How do you get a grip on a surface where aromatic rings lie among charged side chains? The rings offer something greasy to cover, but any charge buried along the way needs a partner to make up for the water it loses. That was the problem posed by a patch of helices and loops on a polymerase beta nucleotidyltransferase domain-containing protein from Hanamia caeni.

Here is the target: MKLVAIKMLPSTDHIISIIKKEQPYLESRYFIKHLDLYGSFAKQQQHSKSDVDLLYTTFPNGTMTLARLKSFENYLSQLLSIEKIELVNKQSVNPVIAKNLENYAISIF

And here is the starting nanobody, numbered sequentially along its chain: QVQLVESGGGLVQAGGSLRLSCGASGTIISLYPMGWYRQASGKQRELVASILDDGSTAYADSVKGRFTISRDNAKNTVYLQMNSLKPEDTAVYYCKAIRRVGGRWVQYWGQGTQVTVSS

The two are predicted to dock like this:
């Protein structure tokens, strides 16, 4: 009987490395200009069911429609093998909360 | 086989205009994102303008309001209209297409066309 492969939880550095290599495609397909990691992965507090939490900005005129956002989430979910990806537009967050997140968020690109 | 051929580069005075063309074969440009990138000597290649299959566009901060990306689906060609050119716009300009292959995005690049803006 063959054992089922068990998928390991990726480290914070591994997630950053994978996403960083995708920068040209994320720019072209989703208009992403900047991407930061925050939440439990950025704090080194992740567990097997932790979300990957990302703050993004887009290039000028690069509107993030709901359909494009869902496609972006699905792409990253498949790329990282993580069920839940939380994508937040950095420019839509309360400025005080955004500043606090920037104190520990990790710039991916 | 995807092939992209850029044309329209050259030498131009600051404040001038150029129009770049990217003729595509082996793909249908209206089905996939297309873009223009540039690389100045000694620098990394950077996004200039992108156009999606739904017609949405985006631009680098440095070119917004001066450059316009468009496409002609009948000619399978993407254009970059560059106005109010500055010496810092000097670079090799590349056309890029991406396609979905096996669950990932694959990039295709043209050979590039030189744009030189003299002061």
């Amino acid at each position: 009987m063959k054992l089922v492969a068990i998928k390991m939880l990726p480290s914070t550095d591994h997630i950053i490395s994978i996403i960083k290599k995708e920068q040209p495609y994320l720019e072209s397909r989703y208009f992403i200009k900047h991407l930061d990691l925050y939440g439990s992965f950025a704090k080194q507090q992740q567990h097997s069911k932790s979300d990957v939490d990302l703050l993004y900005t887009t290039f000028p005129n690069g509107t993030m429609t709901l359909a494009r956002l869902k496609s972006f989430e699905n792409y990253l979910s498949q790329l990282l093998s993580i069920e839940k990806i939380e994508l937040v537009n950095k420019q839509s967050v309360n400025p005080v909360i955004a500043k606090n997140l920037e104190n520990y968020a990790i710039s991916i690109f | 086989q995807v092939q992209l051929v850029e044309s329209g580069g050259g030498l131009v005075q600051a404040g001038g205009s150029l129009r770049l063309s990217c003729g595509a074969s082996g793909t249908i440009i209206s089905l996939y994102p297309m873009g223009w990138y540039r690389q100045a000597s000694g620098k990394q290649r950077e996004l200039v303008a992108s156009i999606l299959d739904d017609g949405s566009t985006a631009y680098a901060d440095s070119v917004k309001g001066r450059f316009t990306i468009s496409r002609d689906n009948a000619k399978n060609t993407v254009y970059l209209q560059m106005n109010s050119l500055k010496p810092e716009d000097t670079a090799v300009y590349y056309c890029k297409a991406i396609r979905r292959v096996g669950g990932r995005w694959v990039q295709y690049w043209g050979q590039g066309t030189q744009v030189t803006v003299s002061s």

Every structure and every effect on binding came from a computer model, and none was measured.

At the outset, the nanobody's CDR2 covered the target's F31 and reached its R68 and P60. CDR3 lay along the helix bearing the target's Y25, S28 and R29. Each mutant was built on the current lead, initially this starting design, and compared with it.

With P33D+L52D+Q107I, predicted binding came out far weaker than for the current lead. The binder's P33, in CDR1, had rested against the target's R29, its L52 in CDR2 against R29, F31 and R68, and its Q107 in CDR3 against Y25. Aspartates might seem natural partners for arginines, but the model could not place this mutant reliably. Perhaps losing nonpolar cover cost more than charge could repay.

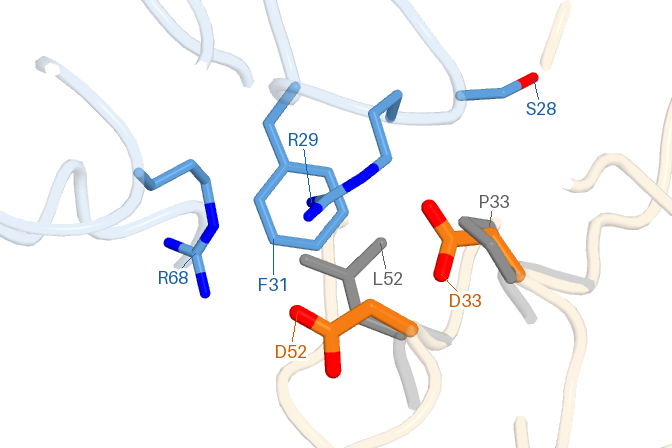
L52D and P33D laid onto the earlier pose near target R29, F31 and R68, with old side chains gray, new ones orange and target residues blue. Here and below, any dashes link polar atoms that lie close in one sampled model; some don't hold up in repeat predictions, and the text doesn't count them.

Carrying D53E+R100L+W105Y, the modelled complex appeared more stable, and this became the current lead. In CDR2, E53 formed a salt bridge with the target's R29 that the shorter aspartate had not made. In CDR3, L100 gave up the arginine's contact with target Y75, while Y105 kept only Y25 of the tryptophan's partners. The extra reach of glutamate was an attractive explanation, but all three replacements arrived together.

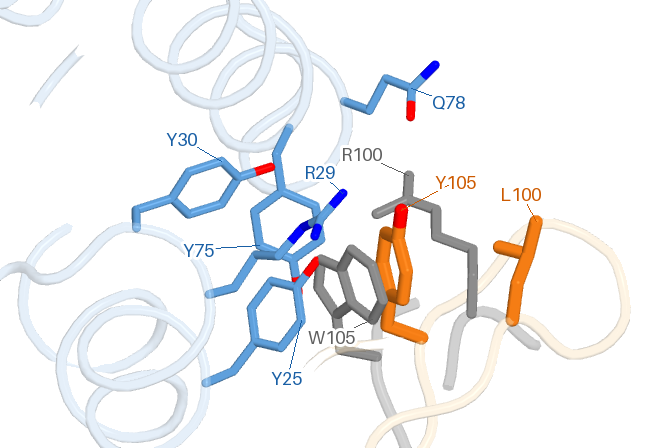
W105Y and R100L near target Y25, R29 and Y75.

The predicted affinity conferred by S50P+L52R+Y105N trailed that of the current lead by a wide margin. No trustworthy pose emerged. Proline removed the CDR2 hydroxyl that could hydrogen-bond to the backbone of target S28, arginine brought positive charge toward the target's R29 and R68, and asparagine took away the ring lying on its Y25. Any of these could have been responsible.

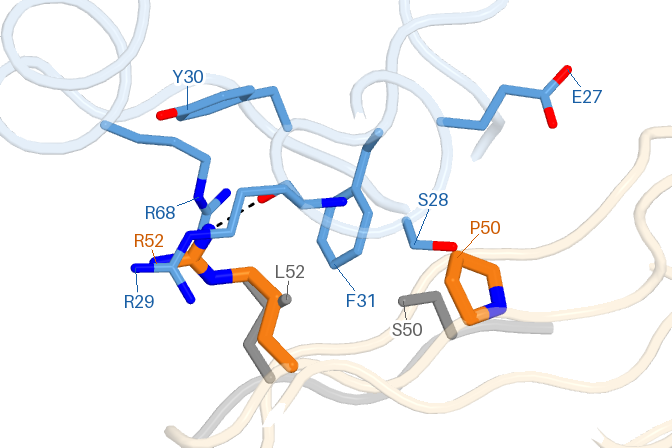
L52R and S50P near target S28, R29, F31 and R68.

After T57S+Y59M+G102D, the binder was expected to bind tighter, and the mutant took over as the current lead. In CDR2, M59 kept the backbone hydrogen bond to target P60 and added contact with N61, plausibly because a flexible side chain could settle against that loop. Yet S57 lost the threonine's hydrogen bonds to N61, and position 102 in CDR3 had no lasting partner before or after. The contacts explained the gain only in part.

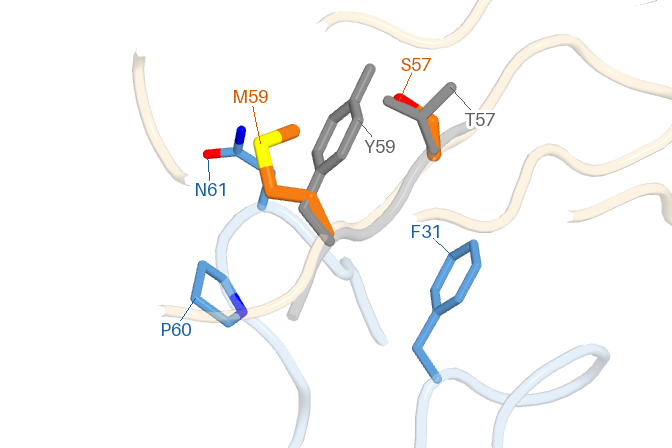
Y59M and T57S beside target F31, P60 and N61.

Under L52N+A58L+I98Y, interaction with the target was predicted to be strongly disfavoured, and the pose was left uncertain. The binder's L52 and A58 had both touched the target's F31, and its I98, in CDR3, had met Y25 and R29. A polar amide at the first position and extra bulk at the others may have spoiled a close nonpolar fit.

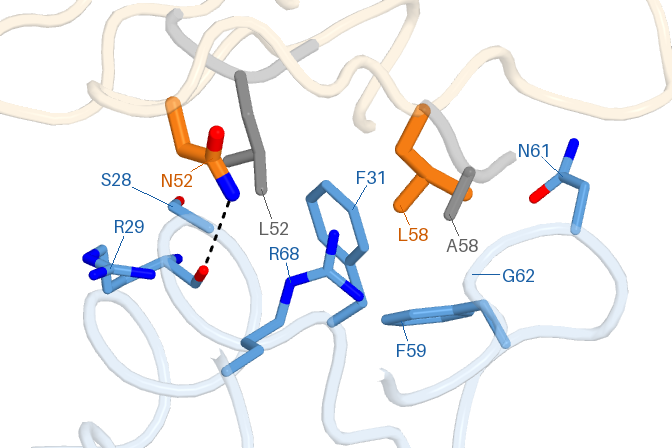
L52N and A58L around target R29, F31 and F59.

Once S50G+I98L+G103D was introduced, the binder held the target more loosely in the model. Glycine 50 lost the hydrogen bond to the backbone of target S28 and only grazed F31. L98 exchanged target R29 for S28, and D103 in CDR3 found no regular partner. The binder's D54 also lost its salt bridge to target R68, so the damage may have been spread across the site.

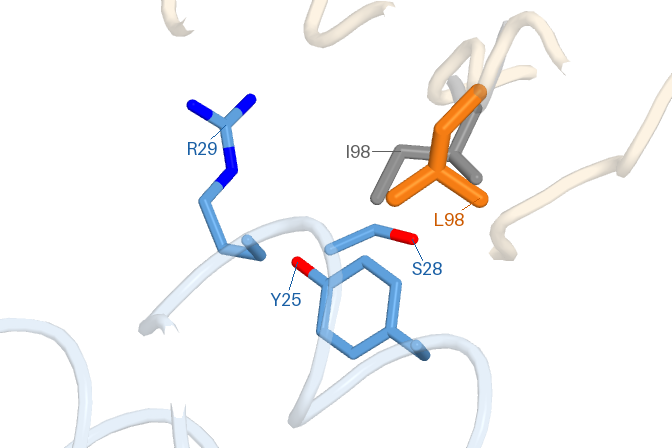
I98L beside target Y25, S28 and R29.

With L52Y+S56M+Y105M, computed binding came out much weaker, with no dependable pose to inspect. In the current lead, the binder's S56 had hydrogen-bonded to target R68, and its Y105 lay against Y25, R29 and Y75, with a hydrogen bond to R29. Methionines could hardly replace those hydroxyls, and a tyrosine at 52 may have crowded the target's F31.

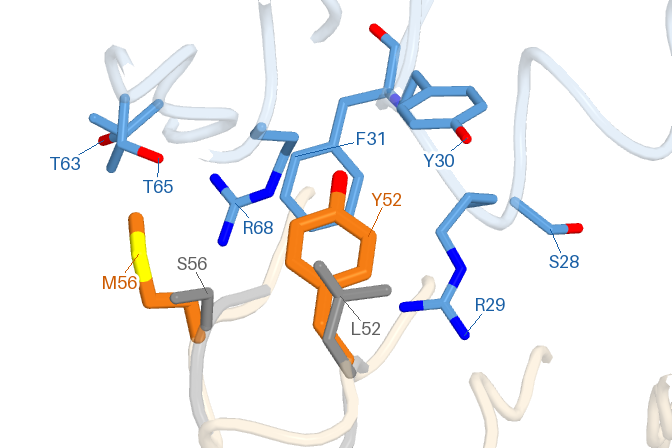
L52Y and S56M laid onto the earlier pose near target R29, F31 and R68.

Carrying Y105R alone, the predicted complex appeared far less stable. The arginine did find partners, forming a salt bridge with target E22 and a hydrogen bond to the backbone of K21, and it still touched Y25. But the tyrosine's contacts with target R29 and Y75 were gone, as was the hydrogen bond from binder K96 to target S28. A new salt bridge, it seemed, could not make up for an aromatic ring here.

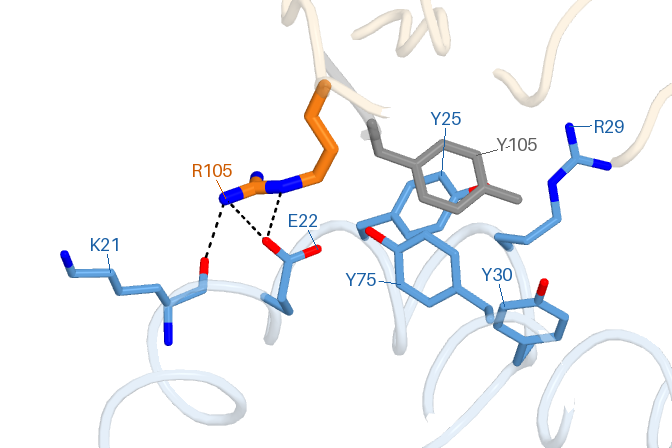
Y105R among target K21, E22, Y25, R29 and Y75.

The affinity computed for R104L fell short of the current lead's. This CDR3 arginine had leaned on the target's L79, whereas leucine made no consistent contact. Being greasier was presumably no help to a side chain that no longer reached the target.

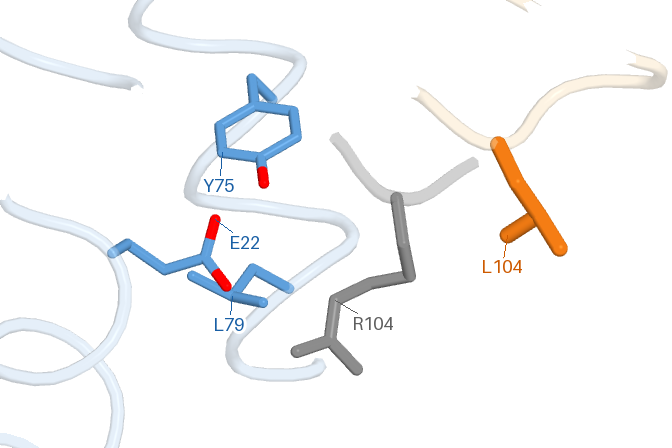
R104L near target E22, Y75 and L79.

After P33V, the binder was predicted to bind tighter, and this became the current lead. Valine kept the proline's contact with target R29 and added S28, suggesting that a small branched side chain suited this stretch of helix. The surroundings shifted too. The binder's framework Y37 came against target E27 and its S57 gained a backbone hydrogen bond to N61, while its L52 and D54 let go of R68. Apparently that target arginine was dispensable.

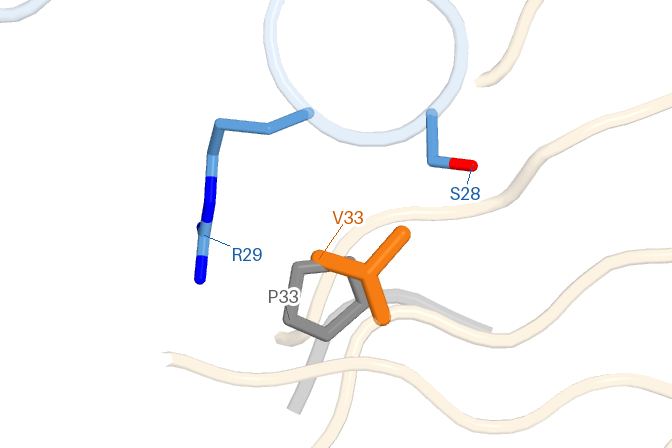
P33V against target S28 and R29.

Under Y105V, the modelled interaction was disfavoured. In the current lead, the tyrosine now spanned the target's E22, P24 and Y25 and hydrogen-bonded to the backbone of K21. Valine retained only Y25, and the binder's Y37 and K96 each lost a hydrogen bond. As with the arginine, the likely lesson was that this position benefited from a broad, flat ring.

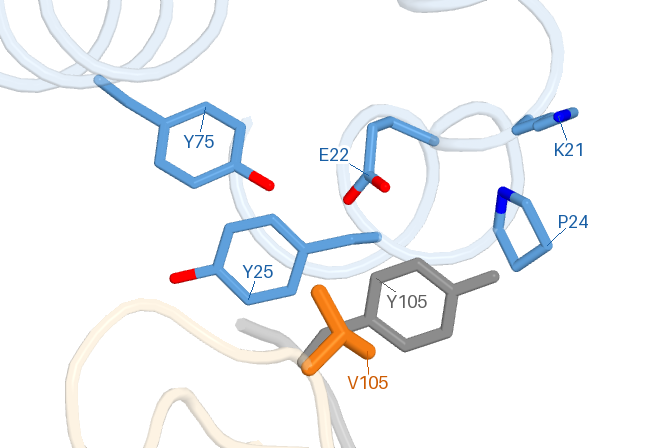
Y105V near target K21, E22, P24 and Y25.

Once E53D+S57T+L100Y was in place, the binder was expected to hold the target far more loosely. Shortening residue 53 broke the salt bridge to target R29, and T57 lost the backbone hydrogen bond to N61. Y100 touched the same target tyrosines, Y25 and Y75, that leucine had by now reached. The result fitted the idea that glutamate's length mattered, without isolating it.

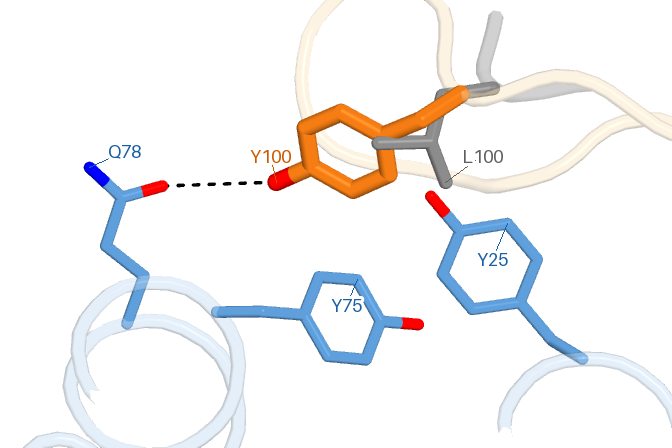
L100Y beside target Y25 and Y75.

With I98M, predicted binding came out far weaker. Methionine touched the target's P24 and Y25 just as isoleucine had, so its own contacts did not explain the drop. Elsewhere, binder Y37 lost its hold on target E27, and binder M59 no longer nestled against P60. Perhaps the compact, beta-branched isoleucine had helped to seat the whole interface.

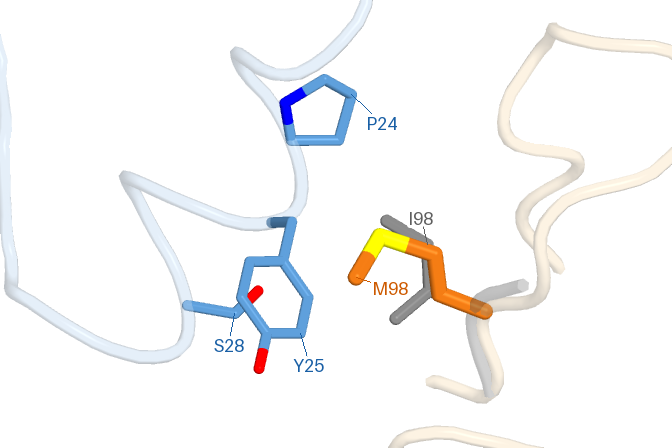
I98M near target P24, Y25 and S28, with the old binder laid onto the new pose.

Carrying L52P+S57M+R104E, the computed complex appeared much less stable and had no well-defined pose. The binder's L52 had covered target R29 and F31, and its S57 had made the backbone hydrogen bond to N61, while its R104 by then had no regular partner. Proline could have distorted CDR2, though the other replacements could not be cleared.

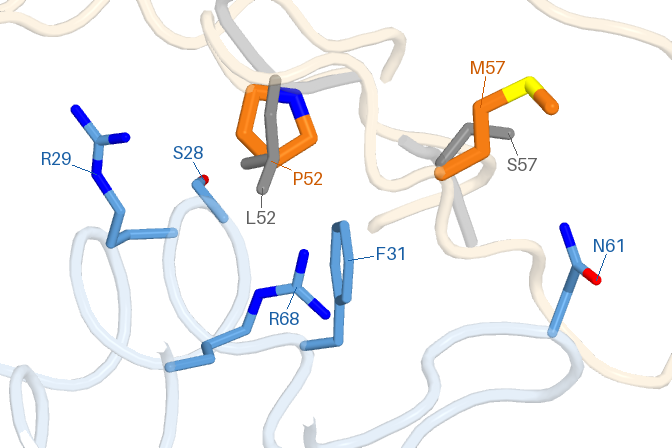
L52P and S57M laid onto the earlier pose near target R29, F31 and N61.

The expected affinity with S50E+S56A+R99L lagged far behind the current lead's, and again the model could not settle on a pose. The binder's S56, and R99 in CDR3, had only brushed the target. Its S50, however, sat against target F31 and bonded to the backbone of S28, so a larger, charged residue there was the natural suspect.

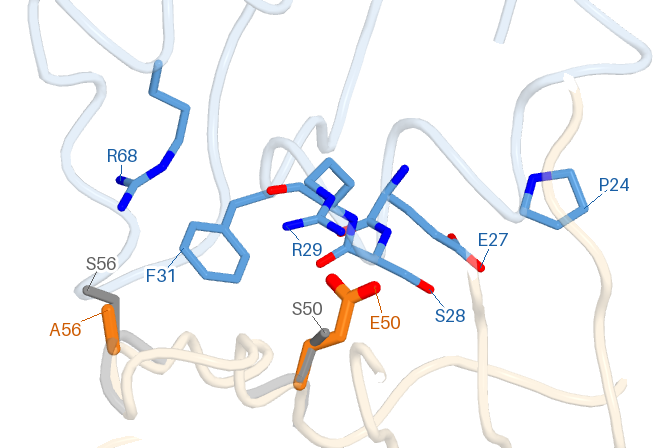
S50E and S56A laid onto the earlier pose near target S28, F31 and R68.

After A58D+K96I+Y105A, the binder was predicted to bind much more loosely. D58 put a charge against the target's F31 and P60. In CDR3, I96 lost the lysine's hydrogen bonds to target S28 and the P24 backbone, and A105 kept only Y25. The binder's backbone hydrogen bonds to target P60 and N61 vanished as well, so both CDR2 and CDR3 seemed to have slackened.

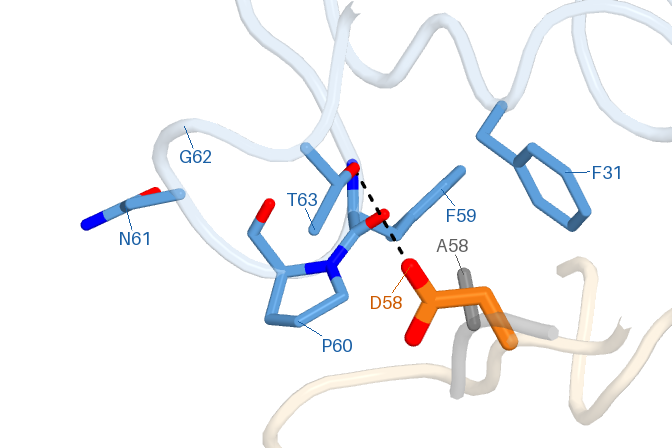
A58D beside target F31, F59 and P60.

The best design overall, then, carried P33V+D53E+R100L+W105Y+T57S+Y59M+G102D. It had a confidently modelled interface and was predicted to bind far better than the starting nanobody.

Here is its sequence: QVQLVESGGGLVQAGGSLRLSCGASGTIISLYVMGWYRQASGKQRELVASILEDGSSAMADSVKGRFTISRDNAKNTVYLQMNSLKPEDTAVYYCKAIRLVDGRYVQYWGQGTQVTVSS

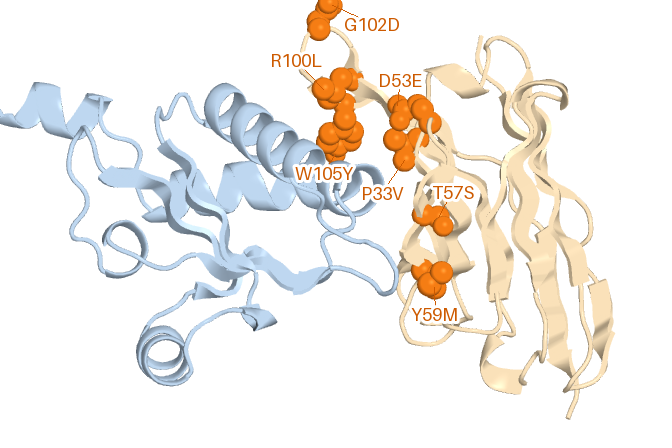
The final complex, with the target pale blue, the binder pale orange and the side chains that differ from the start as orange spheres.

So what did this target want? Along its helix, the predictions favoured a binder with valine at 33 against S28 and R29, isoleucine at 98 against P24 and Y25, and an aromatic tyrosine at 105. Single replacements supported each of those choices. The preferred design also had a glutamate at 53 long enough to reach target R29, a lysine at 96 donating hydrogen bonds to the helix, and a leucine at 100 against target Y25 and Y75.

Around the target's F31, the predictions favoured keeping the binder's S50, L52 and A58, with S57 and M59 bonding through their backbones to the neighbouring loop, although these positions were only ever changed in combination. The binder's framework completed the interface, with Y37 bonding to target E27 and S28, L47 against F59, and D61 paired with K33.

The predictions argued against trading the ring at 105 for a charged or small side chain, putting methionine at 98 or leucine at 104, and, less certainly, bringing charge or bulk up against the target's F31. On this surface, a close fit seemed to count for more than simply adding an opposite charge.